Researcher: What is the target here?

Modeller: It is a PARP-type domain-containing protein from a bacterium, and the stretch shown may be only one domain of it. Everything said here about structure and binding comes from a structure prediction model; none of it has been measured.

Target sequence: MALFFSGKTTCPLCGKMIEEGDAMVAFSAFLRSEHRLGRFSDAAFHESCFRASPEGAEAEALYAEWNAIWDARPRGVPWAEAEAWGKKANALFDEIAERADLPKPRTSDL

Researcher: The binder is an antibody Fv, a heavy-chain and a light-chain variable domain, numbered sequentially along each chain.

Starting sequences: VH: EVQLVESGGGLVQPGGSLRLSCAASGFTFSGYDMHWVRQAPGKGLEWVAVIIPRKGTIAYADSVKGRFTISADTSKNTAYLQMNSLRAEDTAVYYCARPLFRGPDGLYYWGQGTLVTVSS VL: DIQMTQSPSSLSASVGDRVTITCRASQDVFNALAWYQQKPGKAPKLLIYSADLLASGVPSRFSGSGSGTDFTLTISSLQPEDFATYYCQQYFNDPYTFGQGTKVEIK

Co-folded model of the target and the binder:
Amino acid sequence: MALFFSGKTTCPLCGKMIEEGDAMVAFSAFLRSEHRLGRFSDAAFHESCFRASPEGAEAEALYAEWNAIWDARPRGVPWAEAEAWGKKANALFDEIAERADLPKPRTSDL
Amino acid sequence: EVQLVESGGGLVQPGGSLRLSCAASGFTFSGYDMHWVRQAPGKGLEWVAVIIPRKGTIAYADSVKGRFTISADTSKNTAYLQMNSLRAEDTAVYYCARPLFRGPDGLYYWGQGTLVTVSS
Amino acid sequence: DIQMTQSPSSLSASVGDRVTITCRASQDVFNALAWYQQKPGKAPKLLIYSADLLASGVPSRFSGSGSGTDFTLTISSLQPEDFATYYCQQYFNDPYTFGQGTKVEIK
């Protein structure tokens, strides 16, 4: 279960406040605001609003990829190894951002 | 609601030991990196240690390696900092802190700190 | 270890001023850079992470920029509540390291 951010947060999908005890979905900042899916980055939503949104599942899948890249970060390693991971990770983050900026494929294109 | 509460600070003589606790609530402890950061009186912030419970990963600042041990008890939702062979320069407020989400991030949640004073 | 050097060590500014604080890393930290605000007797508060992303609940007058080794925190219009000490911190590689701090005084 995603944790509620401290303080008063308005769900961007319905415009109403997320209250204590509401089921919610939240994403850290993994995209830029100008990306097609940018509204899902650094934001929290009522779970029902999120699940009803047309692009919610796509955003969630990209966020899971973003998390998996960070989960692979080596720890306690020499700087050169950390740098090598950092370069690979940046390329993968760029791929996520590119997909988050592209138009959603139409059903007929599948 | 996420909360972090440090305890176990106090006055100790050089060469002594203390164990600090960071009790966490409002989240599944094992899913997040847990950090200790200290601040000597009138000085800046110094990172001390991290534990990543889901991976079993631990790292320390060079200034504390071999003297301090970080650990976690996920059943109690608590991280610990065992401090041995304490020196005057270990005098500081000790904070525990956690990133906002899983994955590397700035430290968003902080406790209010616990003071450790190492003095004769 | 990656050393973080802040400039200036302190500054005085008036309400409404634009304030800029810089931070330099001795090694490439990519965008794994955070900025914190700390008021006397309080725990630090995260302002910026990933070099330029605003943390939840932080006023939009705060912004961050930079990547690699050179980073900047900007307060576009200084407010009385912005009196504090500011720290940068890299979280790219162990040990994590902080800058020495910048004290901002409001006149």

Where does it sit?

Modeller: On a patch of helices and loops. The helices offer target W70, D71, W79, A82, E83, G86 and K87; the loops offer S28, A29, R73, R75 and G76. So the surface mixes tryptophans, two arginines and a few acids. In the starting pose, heavy-chain R54 and R102 pair with target D71, light-chain D94 pairs with target R75, and light-chain F30 and F92 lie against the helix around target E83 and G86. This design is the first reference.

Researcher: Take two mutations in CDR-L3 together, light-chain Y91S and D94N. How does that variant do?

Modeller: It is predicted to bind more weakly, so the reference stands. In the reference, the backbone of Y91 hydrogen-bonds to target R73, while the D94 side chain forms a salt bridge with target R75 and a hydrogen bond to the backbone of G76. The new residues can't be placed reliably. A likely factor is that asparagine has no charge to pair with R75, though the two mutations aren't separated.

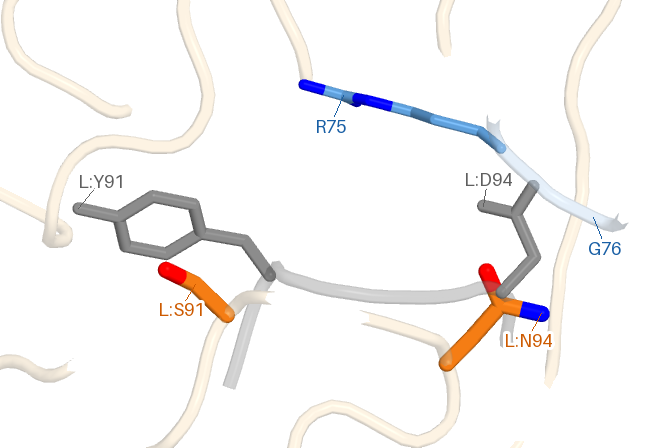
Light-chain Y91S and D94N near target R75 and G76, with the old side chains in gray, the new ones in orange and the target's residues in blue. Each close-up shows one of several predicted models, with close polar atoms joined by dashes; a bond that most other predictions lack is treated as absent in the text.

Researcher: And light-chain F30D in CDR-L1 with L53I in CDR-L2?

Modeller: That variant, too, is predicted to bind more weakly than the reference. F30 rests on target E83, G86 and K87, whereas L53 only grazes A29 and R32. The model gives no dependable position for either replacement. Aspartate would bring a negative charge towards E83, which may be part of the trouble, but L53I changes at the same time.

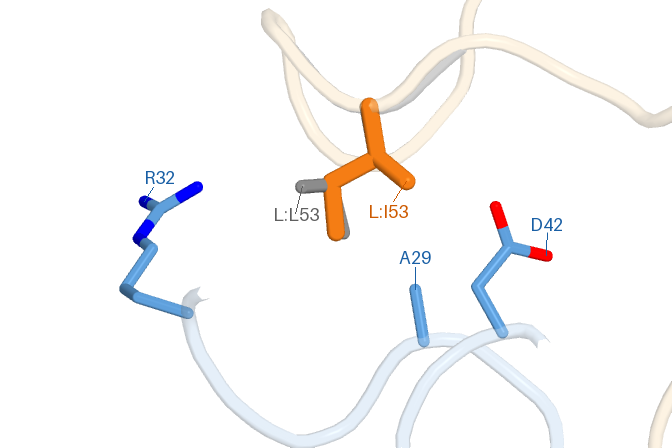
Light-chain L53I, laid onto the earlier design's pose, near target A29, R32 and D42.

Researcher: What about CDR-H3, with heavy-chain R102P and Y108N?

Modeller: Predicted binding is weaker again, and neither mutation is kept. R102 holds a salt bridge with target D71 in the reference; Y108 has no lasting contact with the target. Proline can't carry the charge that pairs with D71, which probably matters here, but the variant's pose is too uncertain to confirm it.

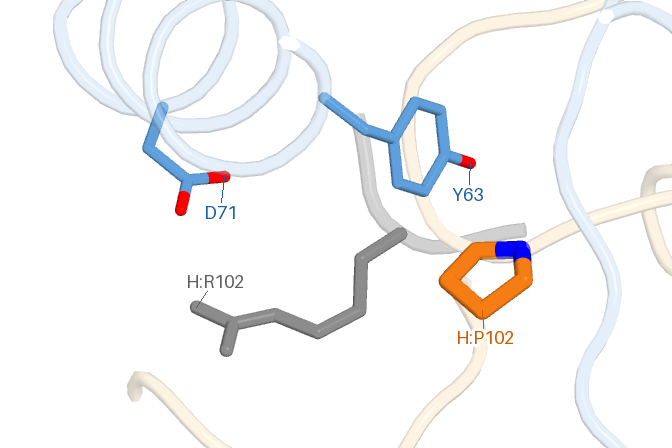
Heavy-chain R102P near target Y63 and D71.

Researcher: Now heavy-chain F27L in CDR-H1 and L100E in CDR-H3.

Modeller: This variant is predicted to bind more tightly, and both mutations carry forward into a new reference. Their own contacts are slim: F27 touched target L3 lightly and L27 doesn't hold it, while E100, where leucine had no steady contact, just reaches F5. The clearer change is nearby, where heavy-chain P104 now also packs against target W66. That extra nonpolar contact may help, but nothing shows which mutation brings it about.

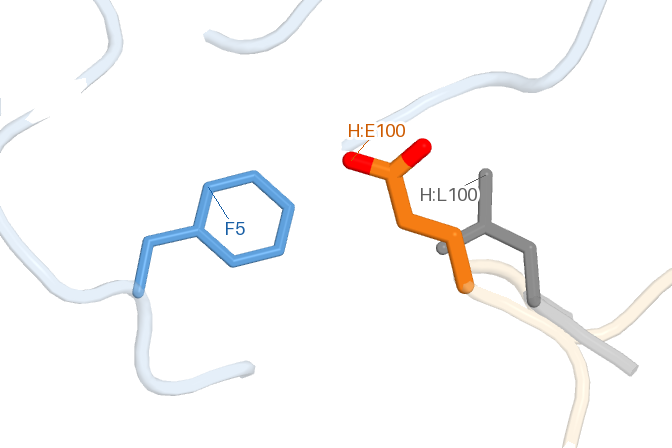
Heavy-chain L100E near target F5.

Researcher: On that reference, heavy-chain I58T in CDR-H2 and light-chain A32Y in CDR-L1?

Modeller: The variant is predicted to bind much more tightly, so both mutations join the reference. Position 58 has no steady contact before or after. At position 32, alanine had none either, but tyrosine stacks on target W70 and hydrogen-bonds to N90. Heavy-chain D33 also gains a salt bridge with target R75, while heavy-chain K55 stops packing on D71 and light-chain Y49 loses a hydrogen bond to D42. The contacts point to Y32, plausibly because an aromatic ring suits a tryptophan, though the pair was tested only together.

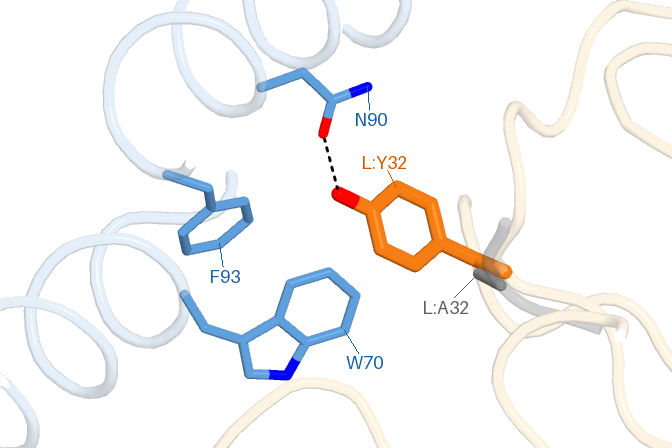
Light-chain A32Y near target W70, N90 and F93.

Researcher: Then heavy-chain F101Y in CDR-H3, along with light-chain Y32A, which puts the original alanine back?

Modeller: It is predicted to bind more weakly, and the reference keeps F101 and Y32. A32 gives up the W70 packing and the N90 hydrogen bond. Y101 still packs on target S28 but no longer on F27, and the whole pose shifts. Losing the ring at position 32 is a reasonable suspect, with F101Y as a possible contributor.

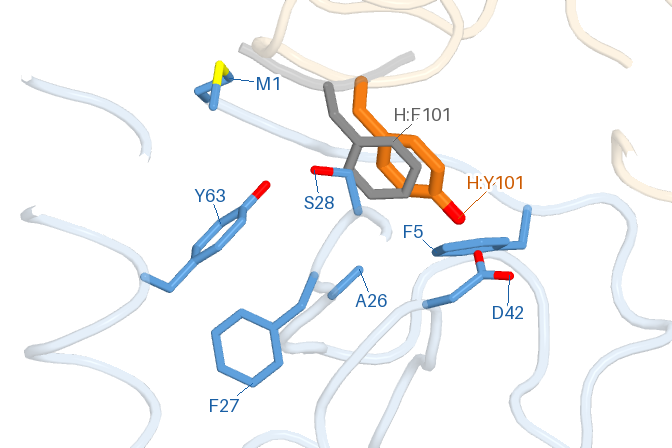
Heavy-chain F101Y near target M1, F5, A26, F27, S28, D42 and Y63.

Researcher: Heavy-chain D33E in CDR-H1 and light-chain F92L in CDR-L3?

Modeller: Together they are predicted to bind more tightly, and both are carried forward. E33 keeps the salt bridge with target R75. L92 keeps its backbone hydrogen bond to R73 and its packing on A82 and W85, but leaves E83 and G86. Elsewhere, heavy-chain I52 now packs on R75 and the light-chain N93 side chain bonds to the backbone of G76, while heavy-chain R102 loses its salt bridge with D71 and light-chain D28 its backbone hydrogen bond to W79. With gains and losses on both sides, the contacts don't settle why the variant comes out ahead.

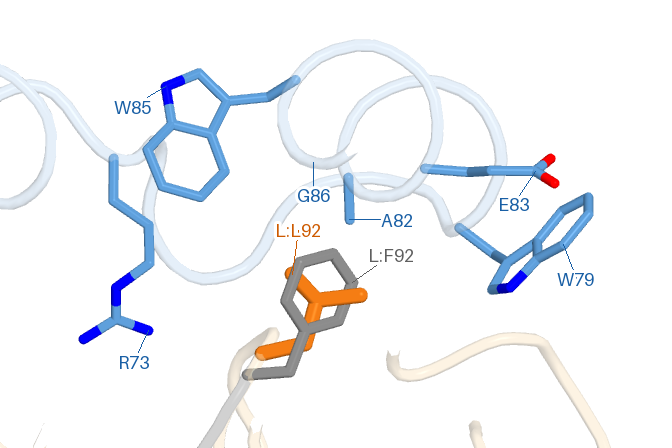
Light-chain F92L near target R73, W79, A82, E83, W85 and G86.

Researcher: Light-chain L54Y in CDR-L2 and L92I in CDR-L3, then?

Modeller: This variant is predicted to bind about as tightly as the reference, which stays unchanged. Position 54 lacks a steady contact either way. I92 keeps the backbone hydrogen bond to target R73 and the packing on W85 but not on A82, and heavy-chain I52 comes off R75. Leucine and isoleucine are alike in size and greasiness, which fits so small an effect.

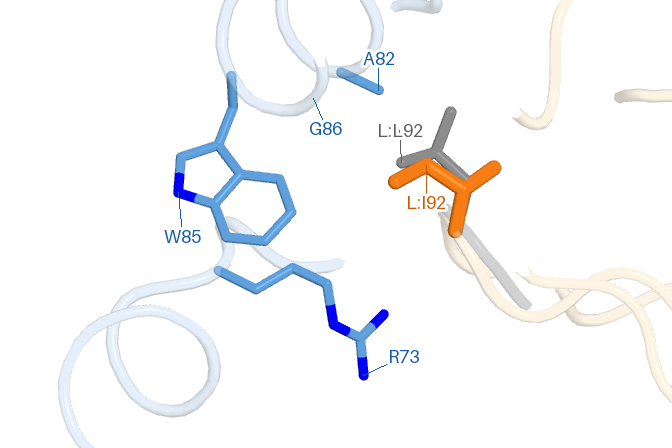
Light-chain L92I near target R73, A82, W85 and G86.

Researcher: Heavy-chain V50E in CDR-H2 would put an acid near the arginines. How does it fare with light-chain Y49V, in the framework?

Modeller: It is predicted to bind much more weakly, and neither mutation is kept. E50 does form salt bridges with target R73 and R75, where V50 only brushed R75. But heavy-chain E33 loses its own bridge to R75, and the backbones of light-chain Y91 and L92 lose their hydrogen bonds to R73. V49 no longer packs on M1. New contacts appear as well, with heavy-chain R102 reaching N67 and D71 and light-chain V29 reaching W79. Perhaps the new acid competes for arginines that are already engaged.

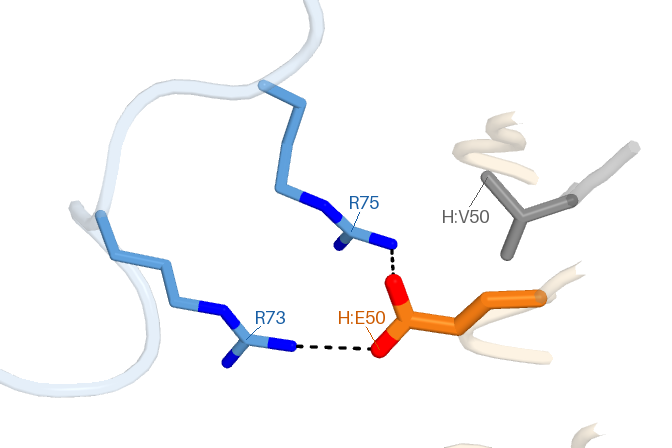
Heavy-chain V50E near target R73 and R75.

Researcher: And light-chain F30E in CDR-L1 with D94Y in CDR-L3?

Modeller: Predicted binding is much weaker, and the model places the binder differently. F30's packing on target E83, G86 and K87 disappears, as do D94's salt bridge with R75 and its hydrogen bond to the backbone of G76. Neither E30 nor Y94 finds a steady contact. Tyrosine has no negative charge to offer R75, a likely part of the loss, but the blame can't be divided between the two.

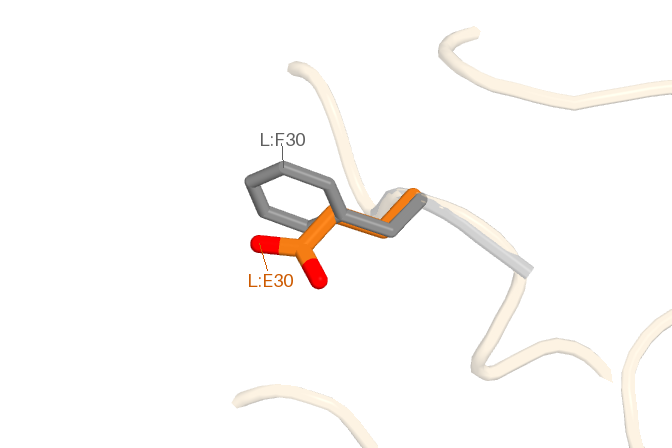
Light-chain F30E, with the old binder laid onto the new pose and no target residue close enough to be drawn.

Researcher: Light-chain Y32H and Y91E, in CDR-L1 and CDR-L3?

Modeller: The pair is predicted to bind more weakly, leaving the reference as it was. H32 still packs on target W70 but lacks the hydrogen bond to N90. E91 keeps the backbone hydrogen bond to R73, yet its side chain leaves W70. Heavy-chain P104 also loses F93, although F101 gains F27 and R102 regains D71. A charged chain is probably a poorer partner for W70 than an aromatic ring.

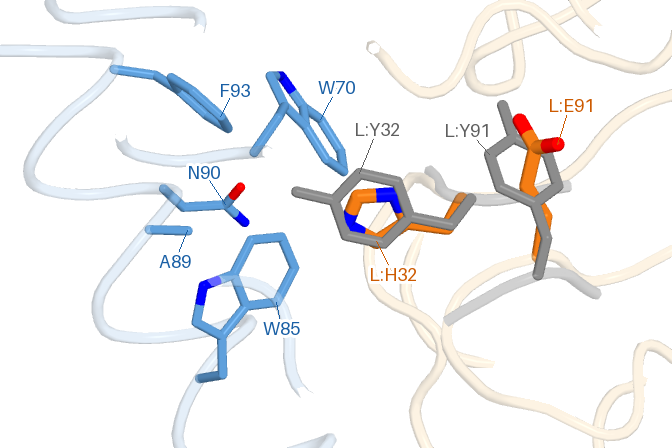
Light-chain Y32H and Y91E near target W70, W85, A89, N90 and F93.

Researcher: What about heavy-chain E33R in CDR-H1 and P104G in CDR-H3?

Modeller: This variant is predicted to bind much more weakly. E33 forms a salt bridge with target R75, and P104 packs on W66, W70 and F93; the model can't place either replacement with confidence. Arginine facing R75 would set like charges against each other, a likely problem, while glycine has no side chain to cover the aromatic residues. The two effects remain entangled.

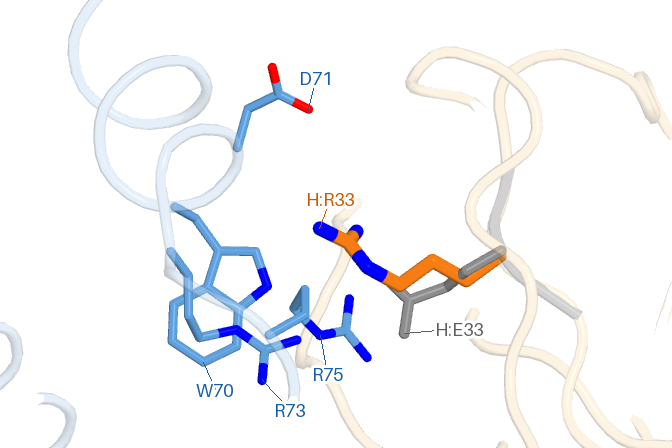
Heavy-chain E33R, laid onto the earlier design's pose, near target W70, D71, R73 and R75.

Researcher: Heavy-chain H35I in CDR-H1 and light-chain D28E in CDR-L1?

Modeller: No real change: the variant is predicted to bind about as tightly as the reference, which stays. H35 only skimmed target R75, and I35 doesn't hold it. E28 packs on E83, with D28 already an acid near that residue. Heavy-chain K55 gains a salt bridge with D71, light-chain Q90 and N93 gain packing on W79, and heavy-chain I52 loses R75. Since position 28 stays negative, little change there is unsurprising.

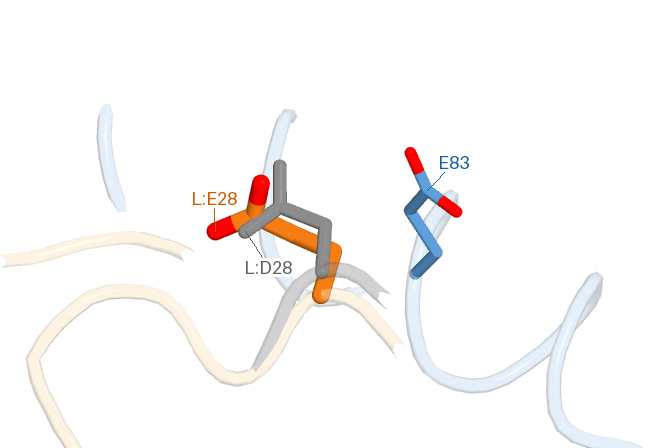
Light-chain D28E near target E83.

Researcher: Light-chain Y49M, in the framework, and L53I in CDR-L2?

Modeller: Again, it is predicted to bind about as tightly, and the reference is kept. M49 loses the packing on target M1, while I53 settles on A29, which L53 barely met. Heavy-chain F101 gains F27, light-chain L92 and N93 gain W79, and heavy-chain I52 leaves R75. These modest nonpolar gains may offset the losses.

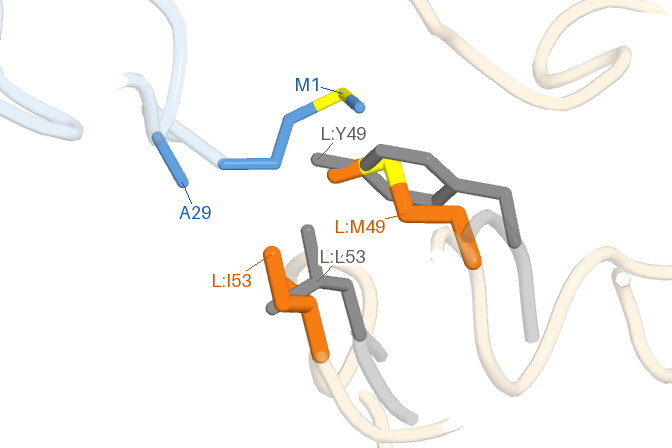
Light-chain Y49M and L53I near target M1 and A29.

Researcher: Heavy-chain K55I in CDR-H2 and light-chain N93L in CDR-L3?

Modeller: They are predicted to bind more weakly, so K55 and N93 remain. K55's side chain hydrogen-bonds to the backbone of target D71, and N93's to the backbones of G76 and V77. I55 merely grazes D71; L93 packs on V77 and W79 instead. Heavy-chain E33 and I52 both lose R75 and P104 loses F93, despite new contacts from heavy-chain F101 and R102 and light-chain D28. Greasy side chains can't replace those hydrogen bonds, which may explain the result.

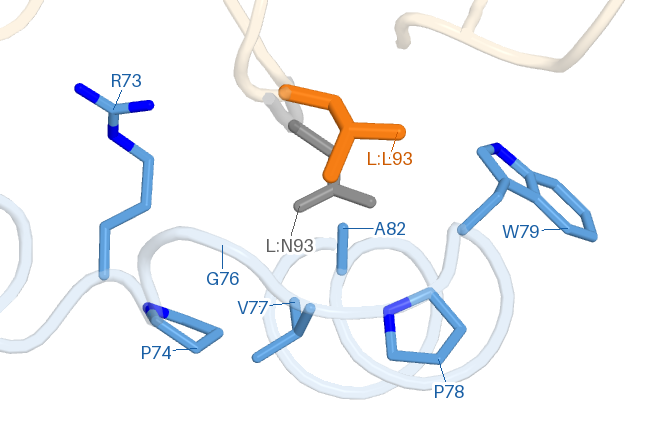
Light-chain N93L near target R73, P74, G76, V77, P78, W79 and A82.

Researcher: And light-chain Y49F with Y91H?

Modeller: That variant is predicted to bind much more weakly, and the reference stands. F49 packs on target A29 rather than M1. H91 loses both the packing on W70 and the backbone hydrogen bond to R73, which it now barely meets. Heavy-chain P104 loses F93, though light-chain Y32 gains W85. The smaller, more polar ring of histidine may suit W70 less well, but Y49F could contribute too.

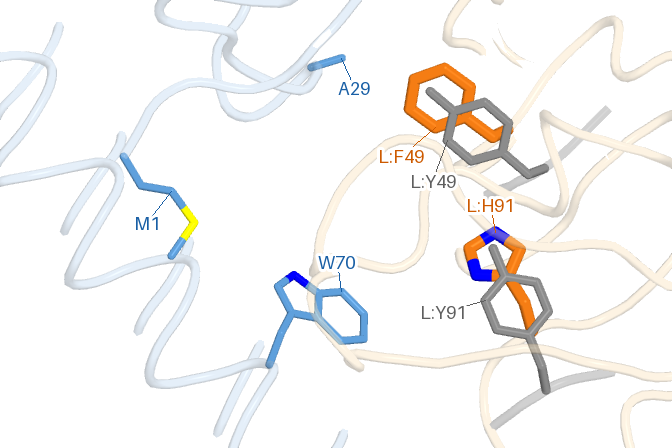
Light-chain Y49F and Y91H near target M1, A29 and W70.

Researcher: Which design is the overall best, then?

Modeller: The one carrying heavy-chain F27L, D33E, I58T and L100E with light-chain A32Y and F92L. It is predicted to bind much more tightly than the starting design.

Final sequences: VH: EVQLVESGGGLVQPGGSLRLSCAASGLTFSGYEMHWVRQAPGKGLEWVAVIIPRKGTTAYADSVKGRFTISADTSKNTAYLQMNSLRAEDTAVYYCARPEFRGPDGLYYWGQGTLVTVSS VL: DIQMTQSPSSLSASVGDRVTITCRASQDVFNYLAWYQQKPGKAPKLLIYSADLLASGVPSRFSGSGSGTDFTLTISSLQPEDFATYYCQQYLNDPYTFGQGTKVEIK

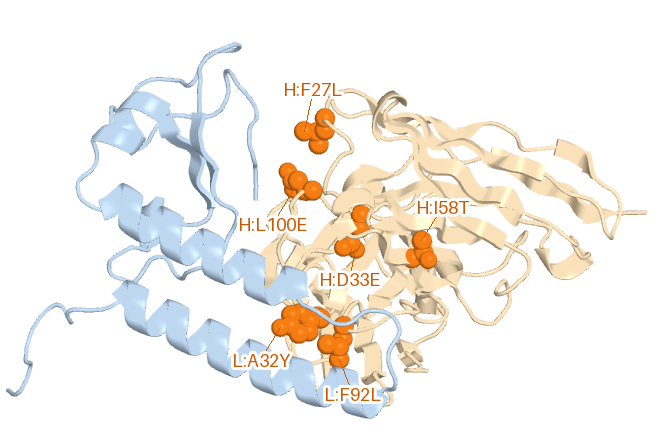
The whole final complex, with the target in pale blue, the binder in pale orange and the side chains that differ from the start as orange spheres.

Researcher: What does this target want from a binder?

Modeller: The predictions favor aromatic side chains over target W70. Light-chain Y32 and Y91 both pack there, and every replacement tried at either position comes in a variant with weaker predicted binding. Heavy-chain P104 adds nonpolar cover on W66, W70 and F93, and light-chain F30 does the same along E83, G86 and K87; an acid at position 30 accompanies a loss both times.

The arginine loop calls for acids, in the right places. Heavy-chain E33 and light-chain D94 both pair with target R75, and the variants that remove either acid are predicted to bind more weakly. Yet V50E shows that one more acid, even with salt bridges of its own, can accompany a large loss. Side chains that hydrogen-bond to the target's backbone, heavy-chain K55 and light-chain N93, also look worth keeping.

Researcher: Where is there room to change things, and what should be avoided?

Modeller: Light-chain L92I, D28E and L53I each appear in a variant with little predicted change, so similar side chains seem tolerated there. Position 49 is less clear: methionine does no evident harm, while valine and phenylalanine appear only in much weaker variants, beside other mutations. Heavy-chain R102 is a poor guide, because its salt bridge with target D71 is absent from the final design and present in several weaker variants.

What the predictions advise against is a positive charge facing R75, an acid in place of F30, and the loss of the rings over W70. Because the mutations came in pairs, each of these lessons is a well-supported suspicion rather than an isolated effect.